# Redesigning a minibinder against a Pseudomonas integral membrane protein

The target is an integral membrane protein from Pseudomonas, and the sequence shown may be a single domain of it.

Target sequence: MPLSVVAPAGAQTLLCSVEIQADAPWCPTAVMLTAGQRYFFRASGHWRDWNELHDVNGAAVPKLAPFKRLIRCKAADAEWFTLIGAIDKDRQSYFAIGDGSRWPAGWVAPASGQLRCFANDVRLLYCNNHGAITLQVWS

Starting binder sequence: QDLLLSGFPSEDDIIDFFKDFKASFAKNGEGFSDEGMKDLMRRFLEEALPDEEVESVYARLVEALQ

Folding the sequences together gives this model.
Amino acid sequence: MPLSVVAPAGAQTLLCSVEIQADAPWCPTAVMLTAGQRYFFRASGHWRDWNELHDVNGAAVPKLAPFKRLIRCKAADAEWFTLIGAIDKDRQSYFAIGDGSRWPAGWVAPASGQLRCFANDVRLLYCNNHGAITLQVWS
Amino acid sequence: QDLLLSGFPSEDDIIDFFKDFKASFAKNGEGFSDEGMKDLMRRFLEEALPDEEVESVYARLVEALQ
């Protein structure tokens, strides 16, 4: 399932194309971020919890609203199963990636470290997640 | 008022959640030992609820899932 091979506007180099597994609480990428550097993202695909399929942008899930305060990334633009990025395993570094379109001018890394990703879910509940999505990172 | 301070999930919400969660393993042909499920439920409640509520909700949850 290929994503576009044409660089996003403002980017020049594809740094990685990687599958991010829904059941991995800290899916590593080969991208070593440099503080101050700008990065661009494209992601696509669907992944699922025990209940529903979600695309990479995730969604509100009314049935799970009472549990929303337990999901790992609590940013206002993050929902259940939004693709989330982190630097190393720093819980203060979480940012929502989704399909990448929320960062049309790129995302400036606030610190250096390894980019890791995960589906936004409750920490203890990854065991019944299924599927993977594809992420590209450009610079 | 509807508050919610914060929205701790109700006991019924928790029971419904775990009934569906447990059923998903059976549907997928996967097993989850009774002791493993009980451990997961306890650890989840310790994160989801105030400390003083955990044991009473756990006891009701275990009974509801029998």
């Amino acid at each position: 399932m290929p994503l576009s091979v044409v660089a996003p506007a403002g980017a020049q180099t594809l740094l990685c194309s990687v599958e991010i597994q829904a059941d991995a609480p800290w899916c590593p990428t080969a991208v070593m971020l440099t503080a101050g550097q700008r990065y661009f993202f494209r992601a696509s695909g669907h992944w699922r919890d025990w209940n529903e399929l979600h695309d990479v942008n995730g969604a509100a899930v009314p049935k799970l609203a009472p549990f929303k305060r337990l999901i790992r990334c609590k940013a206002a633009d993050a929902e259940w199963f939004t693709l989330i990025g982190a630097i190393d395993k720093d819980r203060q570094s979480y940012f929502a990636i989704g399909d990448g379109s929320r960062w049309p001018a790129g995302w400036v890394a606030p610190a250096s470290g390894q980019l890791r990703c995960f589906a936004n879910d409750v920490r203890l509940l990854y065991c019944n997640n299924h599927g993977a999505i594809t992420l590209q990172v450009w610079s | 008022q509807d508050l919610l301070l914060s929205g701790f999930p109700s006991e019924d919400d928790i029971i419904d959640f775990f009934k569906d969660f447990k059923a998903s393993f059976a549907k997928n042909g996967e097993g989850f030992s009774d002791e493993g499920m009980k451990d997961l439920m306890r650890r989840f409640l310790e994160e989801a609820l105030p400390d003083e509520e955990v044991e009473s909700v756990y006891a009701r949850l275990v009974e509801a899932l029998q």

All structures and effects on binding described here are inferred by computation, not observed in experiments.

## S6E, P9L and F32Y

The mutant carrying S6E, P9L and F32Y is expected to be a weaker binder than the starting design, our first baseline. The binder's Pro9 sits in a loop against target Pro66 and Phe67, whereas Ser6 has no steady partner and Phe32 only grazes target Cys127. The mutant cannot be placed reliably on the target. Losing the rigid proline ring could be responsible, but the three changes cannot be separated.

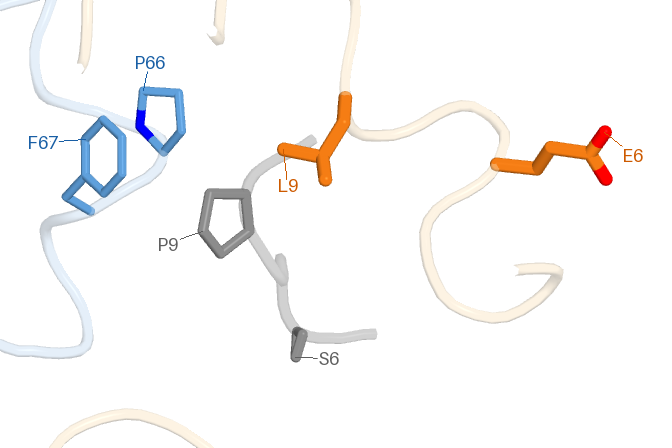
P9L and S6E overlaid on the baseline pose, with old side chains in gray, new ones in orange, and target Pro66 and Phe67 in blue. Throughout, dashed lines are the polar contacts of just the one model drawn; only those that persist from model to model count as bonds in the text.

## F17W

F17W is predicted to impair binding severely. Phe17 projects from the binder's second helix into a hydrophobic patch formed by target Trp50, Leu64, Phe67 and Leu125. With tryptophan there, no convincing complex emerges. Both residues are aromatic, so the likely problem is that the larger indole does not fit.

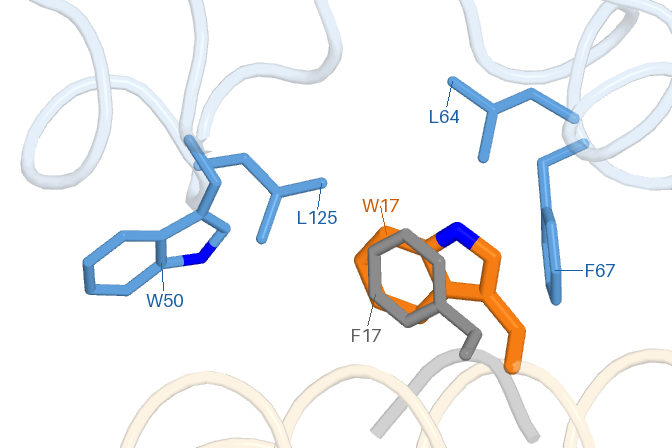
F17W among target Trp50, Leu64, Phe67 and Leu125.

## F25V and R43P

Together, F25V and R43P are predicted to be neutral, and the baseline stays. The binder's Phe25 rests on target Cys127 and Asn128, and its Arg43, in helix 3, lies against target Leu124. The replacements only brush Asn128 and Leu124, respectively. Neither original contact seems essential, and even proline, normally disruptive in a helix, is tolerated here.

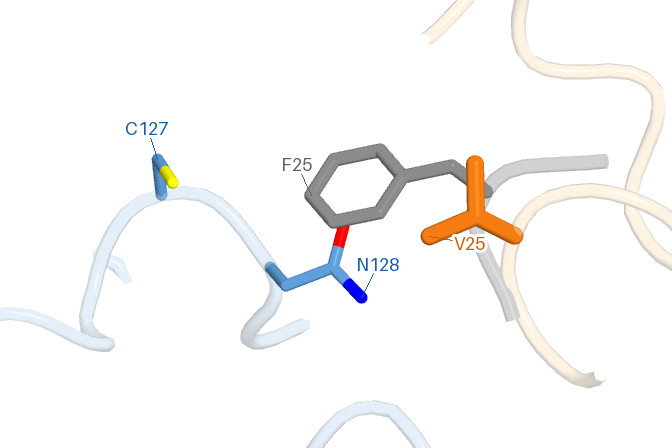
F25V beside target Cys127 and Asn128.

## N28S

N28S is computed to make no real difference and is not kept. Asn28, in binder helix 2, only just reaches target Asn128 and His130, and the shorter serine finds no steady partner. Binder Asp20 and Leu40 also lose their contacts with target Trp50 and Leu124, apparently at little cost.

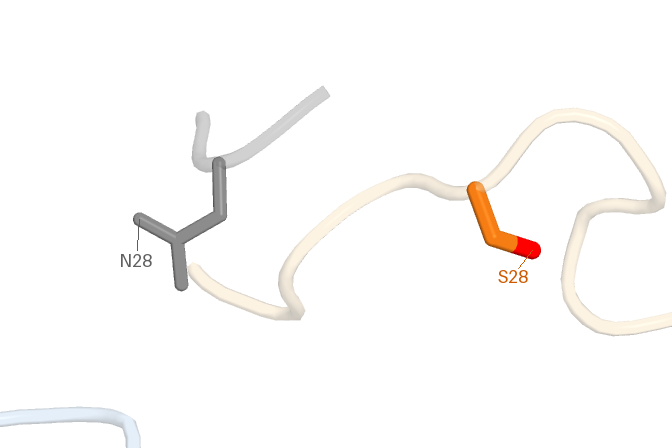
N28S with the old binder overlaid on the new pose and no target residue near enough to draw.

## F25A

F25A is predicted to be neutral, leaving the baseline unchanged. Removing the binder's ring gives up its packing against target Cys127 and Asn128, and alanine makes only a glancing contact with Asn128. As with valine, this suggests that bulk at position 25 adds little.

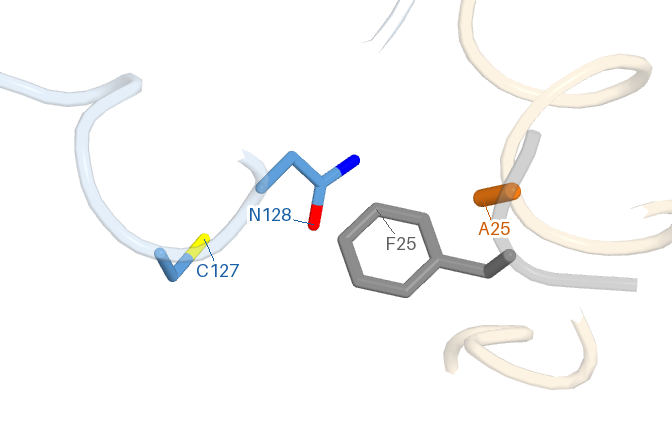
F25A beside target Cys127 and Asn128.

## D13L and S24H

The pair D13L and S24H is computed to be unfavorable. In binder helix 2, Asp13 lies against target Pro66 and Phe67, while Ser24 touches target Trp50 and hydrogen-bonds to Asn128. The mutant has no dependable binding geometry. Histidine may be too large for the serine's niche, although the leucine could also be at fault.

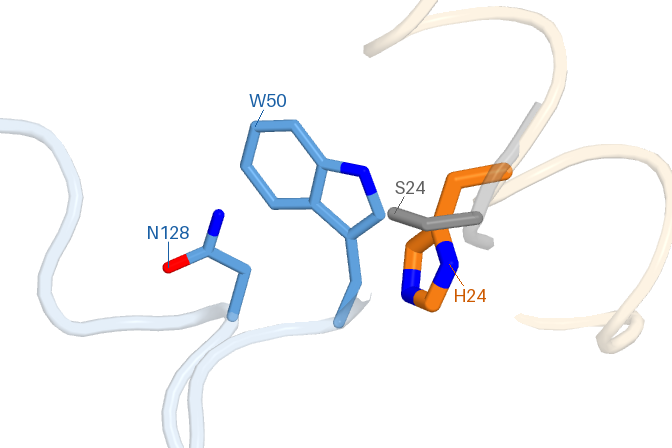
S24H next to target Trp50 and Asn128.

## F17M, D20P and E47D

Combining F17M, D20P and E47D is predicted to be strongly deleterious. In the baseline, binder Phe17 occupies the hydrophobic patch, and Asp20 and Glu47 form salt bridges with target Lys63 and Arg123. The mutant's placement is uncertain. A lost aromatic ring, a proline in helix 2 and a shorter acidic side chain might each contribute.

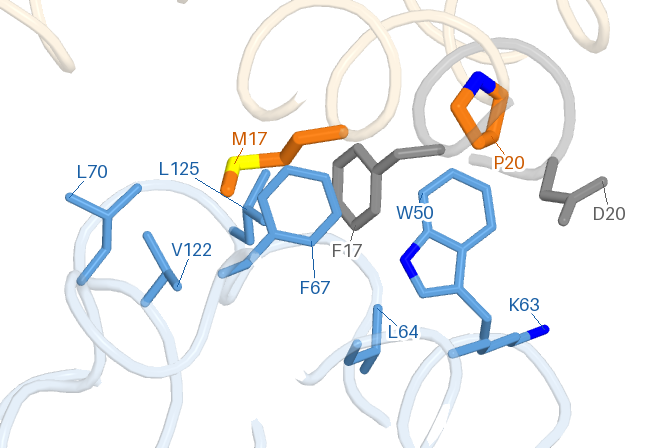
F17M and D20P with target Trp50, Lys63, Leu64, Phe67, Leu70, Val122 and Leu125.

## I14T, E47L and A48I

With I14T, E47L and A48I, the design is expected to be a much weaker binder. Binder Ile14 and Ala48 normally meet target Phe67 and Leu70, and Glu47 pairs with target Arg123. The changes put a polar group beside Phe67, remove the acid and add branched bulk beside Leu70. Without a trustworthy model of the complex, any of these remains a possible cause.

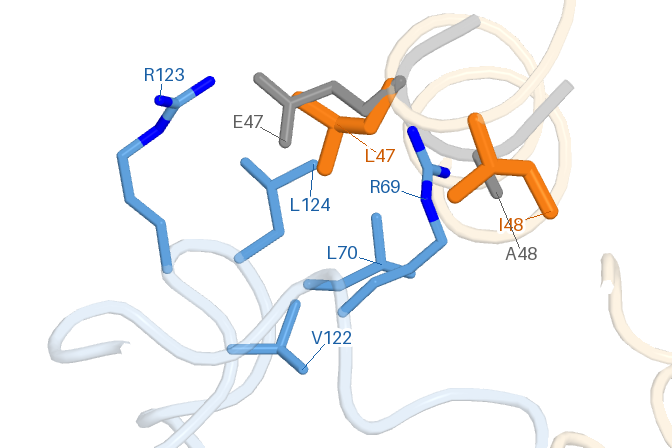
E47L and A48I overlaid on the baseline pose, with target Arg69, Leu70, Val122, Arg123 and Leu124.

## P9M, D13I and R43I

P9M, D13I and R43I together are computed to be highly unfavorable. Binder Pro9 and Asp13 cover target Pro66 and Phe67, and Arg43 leans on target Leu124. All three replacements are hydrophobic, like those partners, yet the mutant finds no well-defined position. Shape and loop conformation may matter more here than added hydrophobicity.

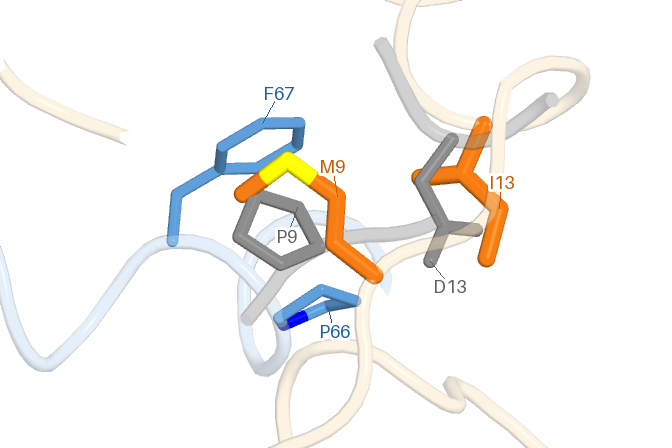
P9M and D13I overlaid on the baseline pose, with target Pro66 and Phe67.

## D20W, F21M and F44V

The D20W, F21M and F44V mutant is expected to be a far weaker binder. Binder Phe21 contacts target Trp50, Leu125 and Asn128, while Phe44 reaches from helix 3 to target Phe67, Leu70 and Val122. The mutant's contacts cannot be assigned with confidence. Removing both rings plausibly hollows out the interface, and Trp20 cannot keep the salt bridge to target Lys63.

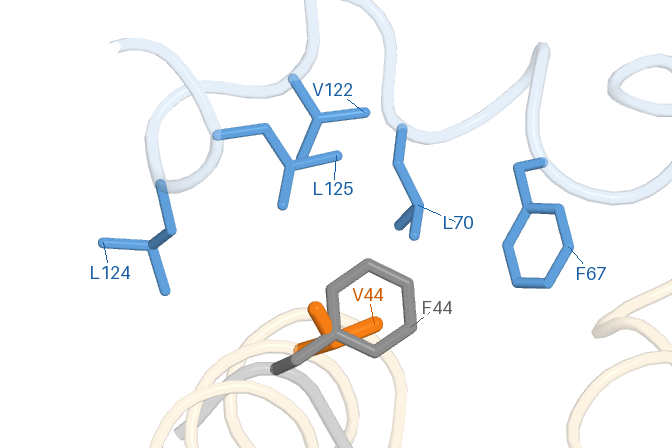
F44V with target Phe67, Leu70, Val122, Leu124 and Leu125.

## F17L and A48L

F17L with A48L is predicted to be neutral and is not carried forward. Binder Leu17 still meets target Trp50 and Phe67 but no longer Leu64 or Leu125, and Leu48 retains the contact with target Leu70. Elsewhere in the binder, Phe21 gains target Cys127, Asp20 leaves target Trp50, and Glu47 loses its salt bridge. Position 17 thus seems to accept leucine much more readily than the larger tryptophan.

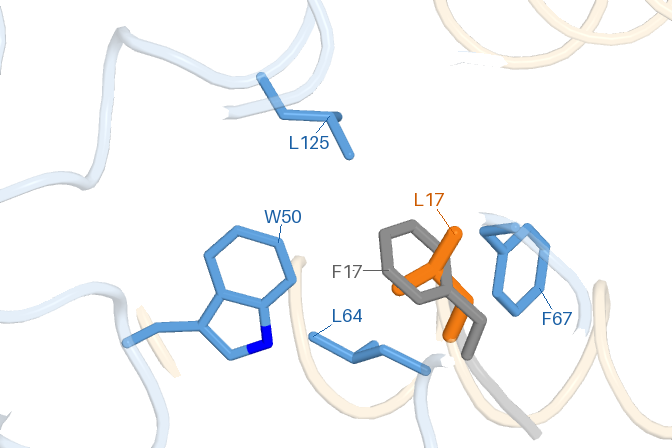
F17L among target Trp50, Leu64, Phe67 and Leu125.

## G7D

G7D is predicted to improve binding, and this mutant becomes the baseline. Gly7, in binder helix 1, only skims target Pro66 and Arg69, whereas Asp7 makes a backbone hydrogen bond to Arg69. Replacing a flexible glycine may steady this segment. A negative charge should also suit the nearby arginine, though no salt bridge is modelled.

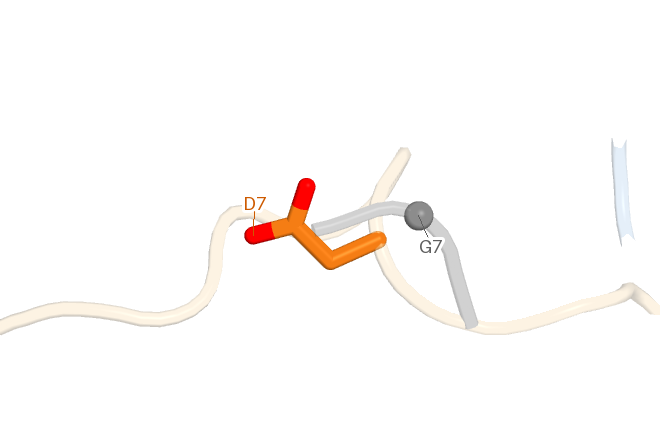
G7D, with no target residue near enough to draw.

## F8Y, N28R and F32R

The combination of F8Y, N28R and F32R is predicted to be beneficial, and all three join the baseline. Binder Tyr8 lies against target Arg69 as phenylalanine did, and position 32 stays in marginal contact with target Cys127. Arg28 keeps the hydrogen bond that Asn28 makes to target Asn128 in the G7D design, and adds both hydrogen bonding and packing with target His130. Its longer reach is a plausible explanation, but N28R is not tested alone.

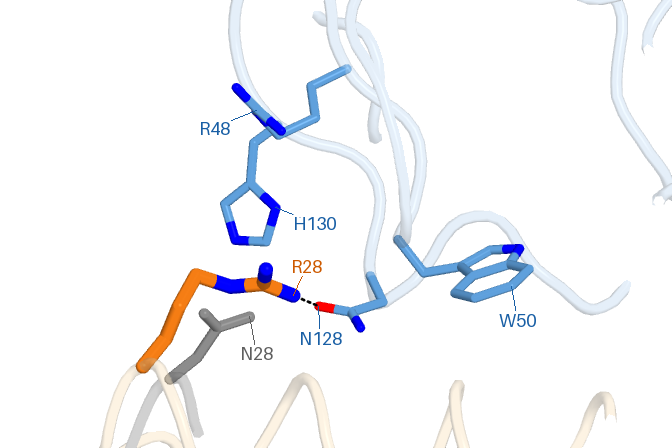
N28R with target Arg48, Trp50, Asn128 and His130.

## F17W and A48W

F17W plus A48W is computed to be very unfavorable. In the baseline, binder Phe17 fills the hydrophobic patch, and Ala48 touches target Leu70 and makes a backbone hydrogen bond to Arg69. No reliable arrangement emerges with the two tryptophans. F17W alone is already damaging in the starting design, so this says little about Trp48.

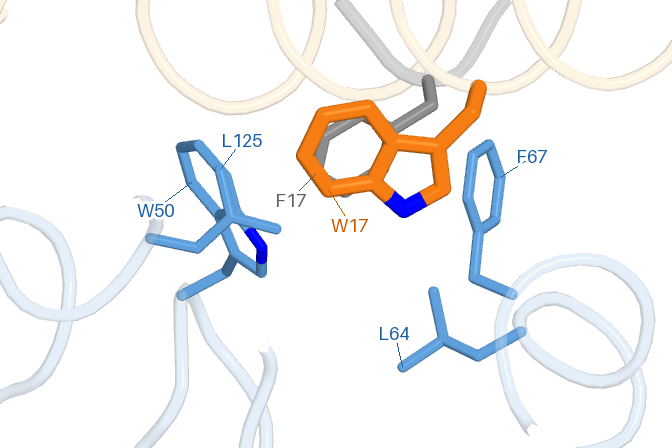
F17W with target Trp50, Leu64, Phe67 and Leu125.

## D13Q and F25A

The D13Q and F25A mutant is expected to be a stronger binder and becomes the new baseline. Binder Gln13 touches target Pro66 as aspartate did, while Ala25 gives up most of the ring's contacts.

The neighbors rearrange. Binder Ser24 moves its hydrogen bond from target Asn128 to the backbone of Trp50, and binder Glu30 settles against target His130. Meanwhile, binder Phe17 loses target Leu125, and Arg28 leaves target Asn128 and approaches the like-charged target Arg48. These mixed shifts do not clearly explain the gain. The earlier neutral F25A hints at a role for Gln13, but that result comes from a different baseline.

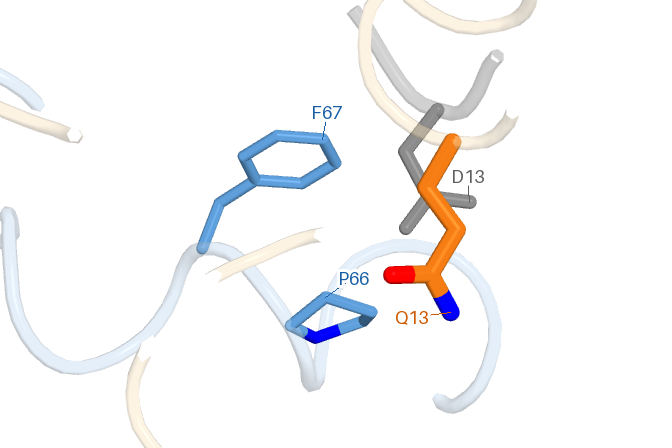
D13Q beside target Pro66 and Phe67.

## D7E, P9A and L40V

D7E, P9A and L40V are together predicted to impair binding greatly. Binder Asp7 engages target Arg69, Pro9 covers target Pro66 and Phe67, and Leu40 meets target Leu124 and Leu125. The changes look modest, but the mutant has no credible bound position. Every mutant that replaces Pro9 fares worse, which suggests that the proline matters, although other changes always accompany its loss.

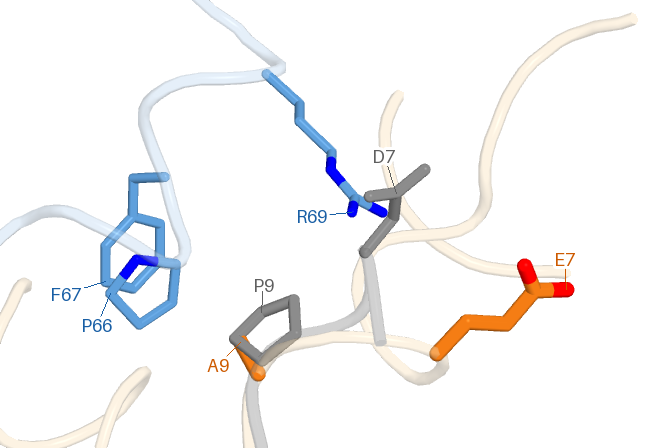
P9A and D7E with target Pro66, Phe67 and Arg69.

## Q13D, F21H and E30F

The set Q13D, F21H and E30F is predicted to be highly deleterious. It restores aspartate beside target Pro66, puts a more polar ring where binder Phe21 meets target Trp50 and Leu125, and replaces the glutamate that hydrogen-bonds to target His130. The resulting complex is too uncertain to interpret. Lost hydrophobic packing at position 21 is one reasonable suspect.

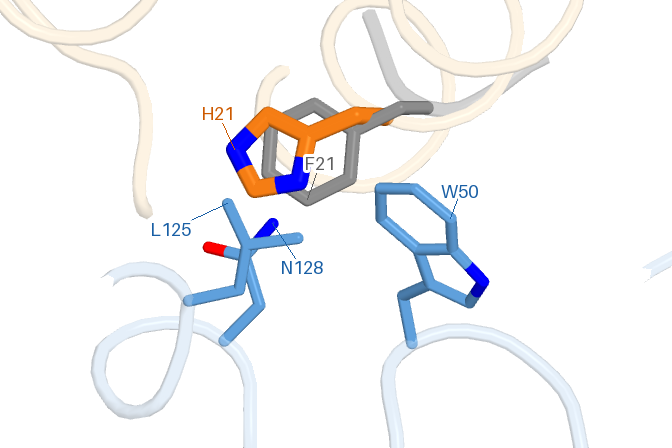
F21H with target Trp50, Leu125 and Asn128.

## R28K and R32F

R28K with R32F is computed to be strongly unfavorable. Binder Lys28 rests on target His130 and avoids the close approach of Arg28 to target Arg48, which might seem helpful. In the binder's adjoining loop, however, Arg32 hydrogen-bonds to target Asn128 in this baseline, and Phe32 trades that bond for packing against target Cys127. The polar link may be worth more, but the two changes are not separated.

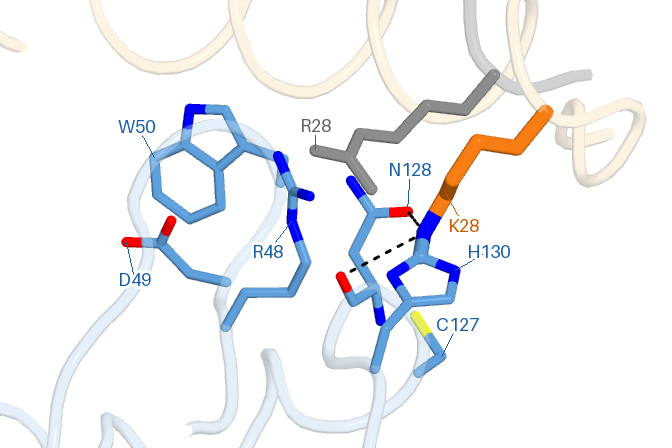
R28K with target Arg48, Asp49, Trp50, Cys127, Asn128 and His130.

## The resulting design

The best design carries G7D, F8Y, D13Q, F25A, N28R and F32R. It is expected to be a much stronger binder than the start, and its interface is modelled with moderate confidence.

Final binder sequence: QDLLLSDYPSEDQIIDFFKDFKASAAKRGEGRSDEGMKDLMRRFLEEALPDEEVESVYARLVEALQ

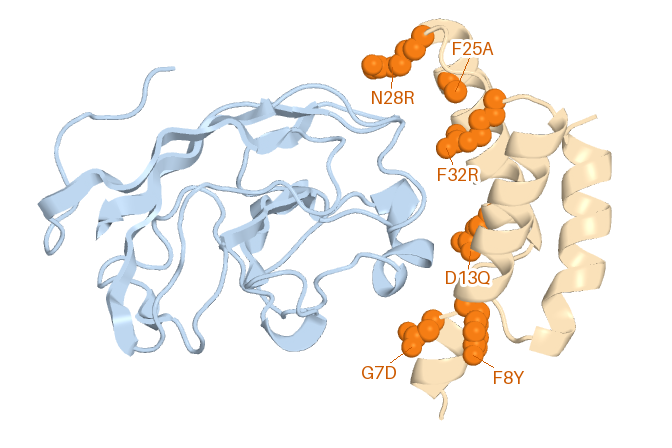
The final complex, with the target in pale blue, the binder in pale orange, and side chains that differ from the start as orange spheres.

## What this target wants from a binder

The predictions favor a hydrophobic center in which binder Phe17, Phe21 and Phe44, supported by Pro9, Ile14, Leu40 and Ala48, cover the target surface around Trp50, Phe67, Leu70 and Leu125. The evidence is clearest at position 17, where phenylalanine suits the site and leucine is tolerated alongside A48L. Support for the others rests on contacts and combined changes.

Around that center, the predictions favor polar binder residues: Asp7 at target Arg69 and, less individually established, a small Ser24 at target Trp50, Gln13 at target Pro66, and Arg28, Glu30 and Arg32 near target Asn128 and His130. Position 25 needs no large side chain.

The clearest change to avoid is tryptophan at binder position 17. The predictions also disfavor combinations that replace Pro9, remove the rings of Phe21 or Phe44, or exchange the polar rim for hydrophobic side chains.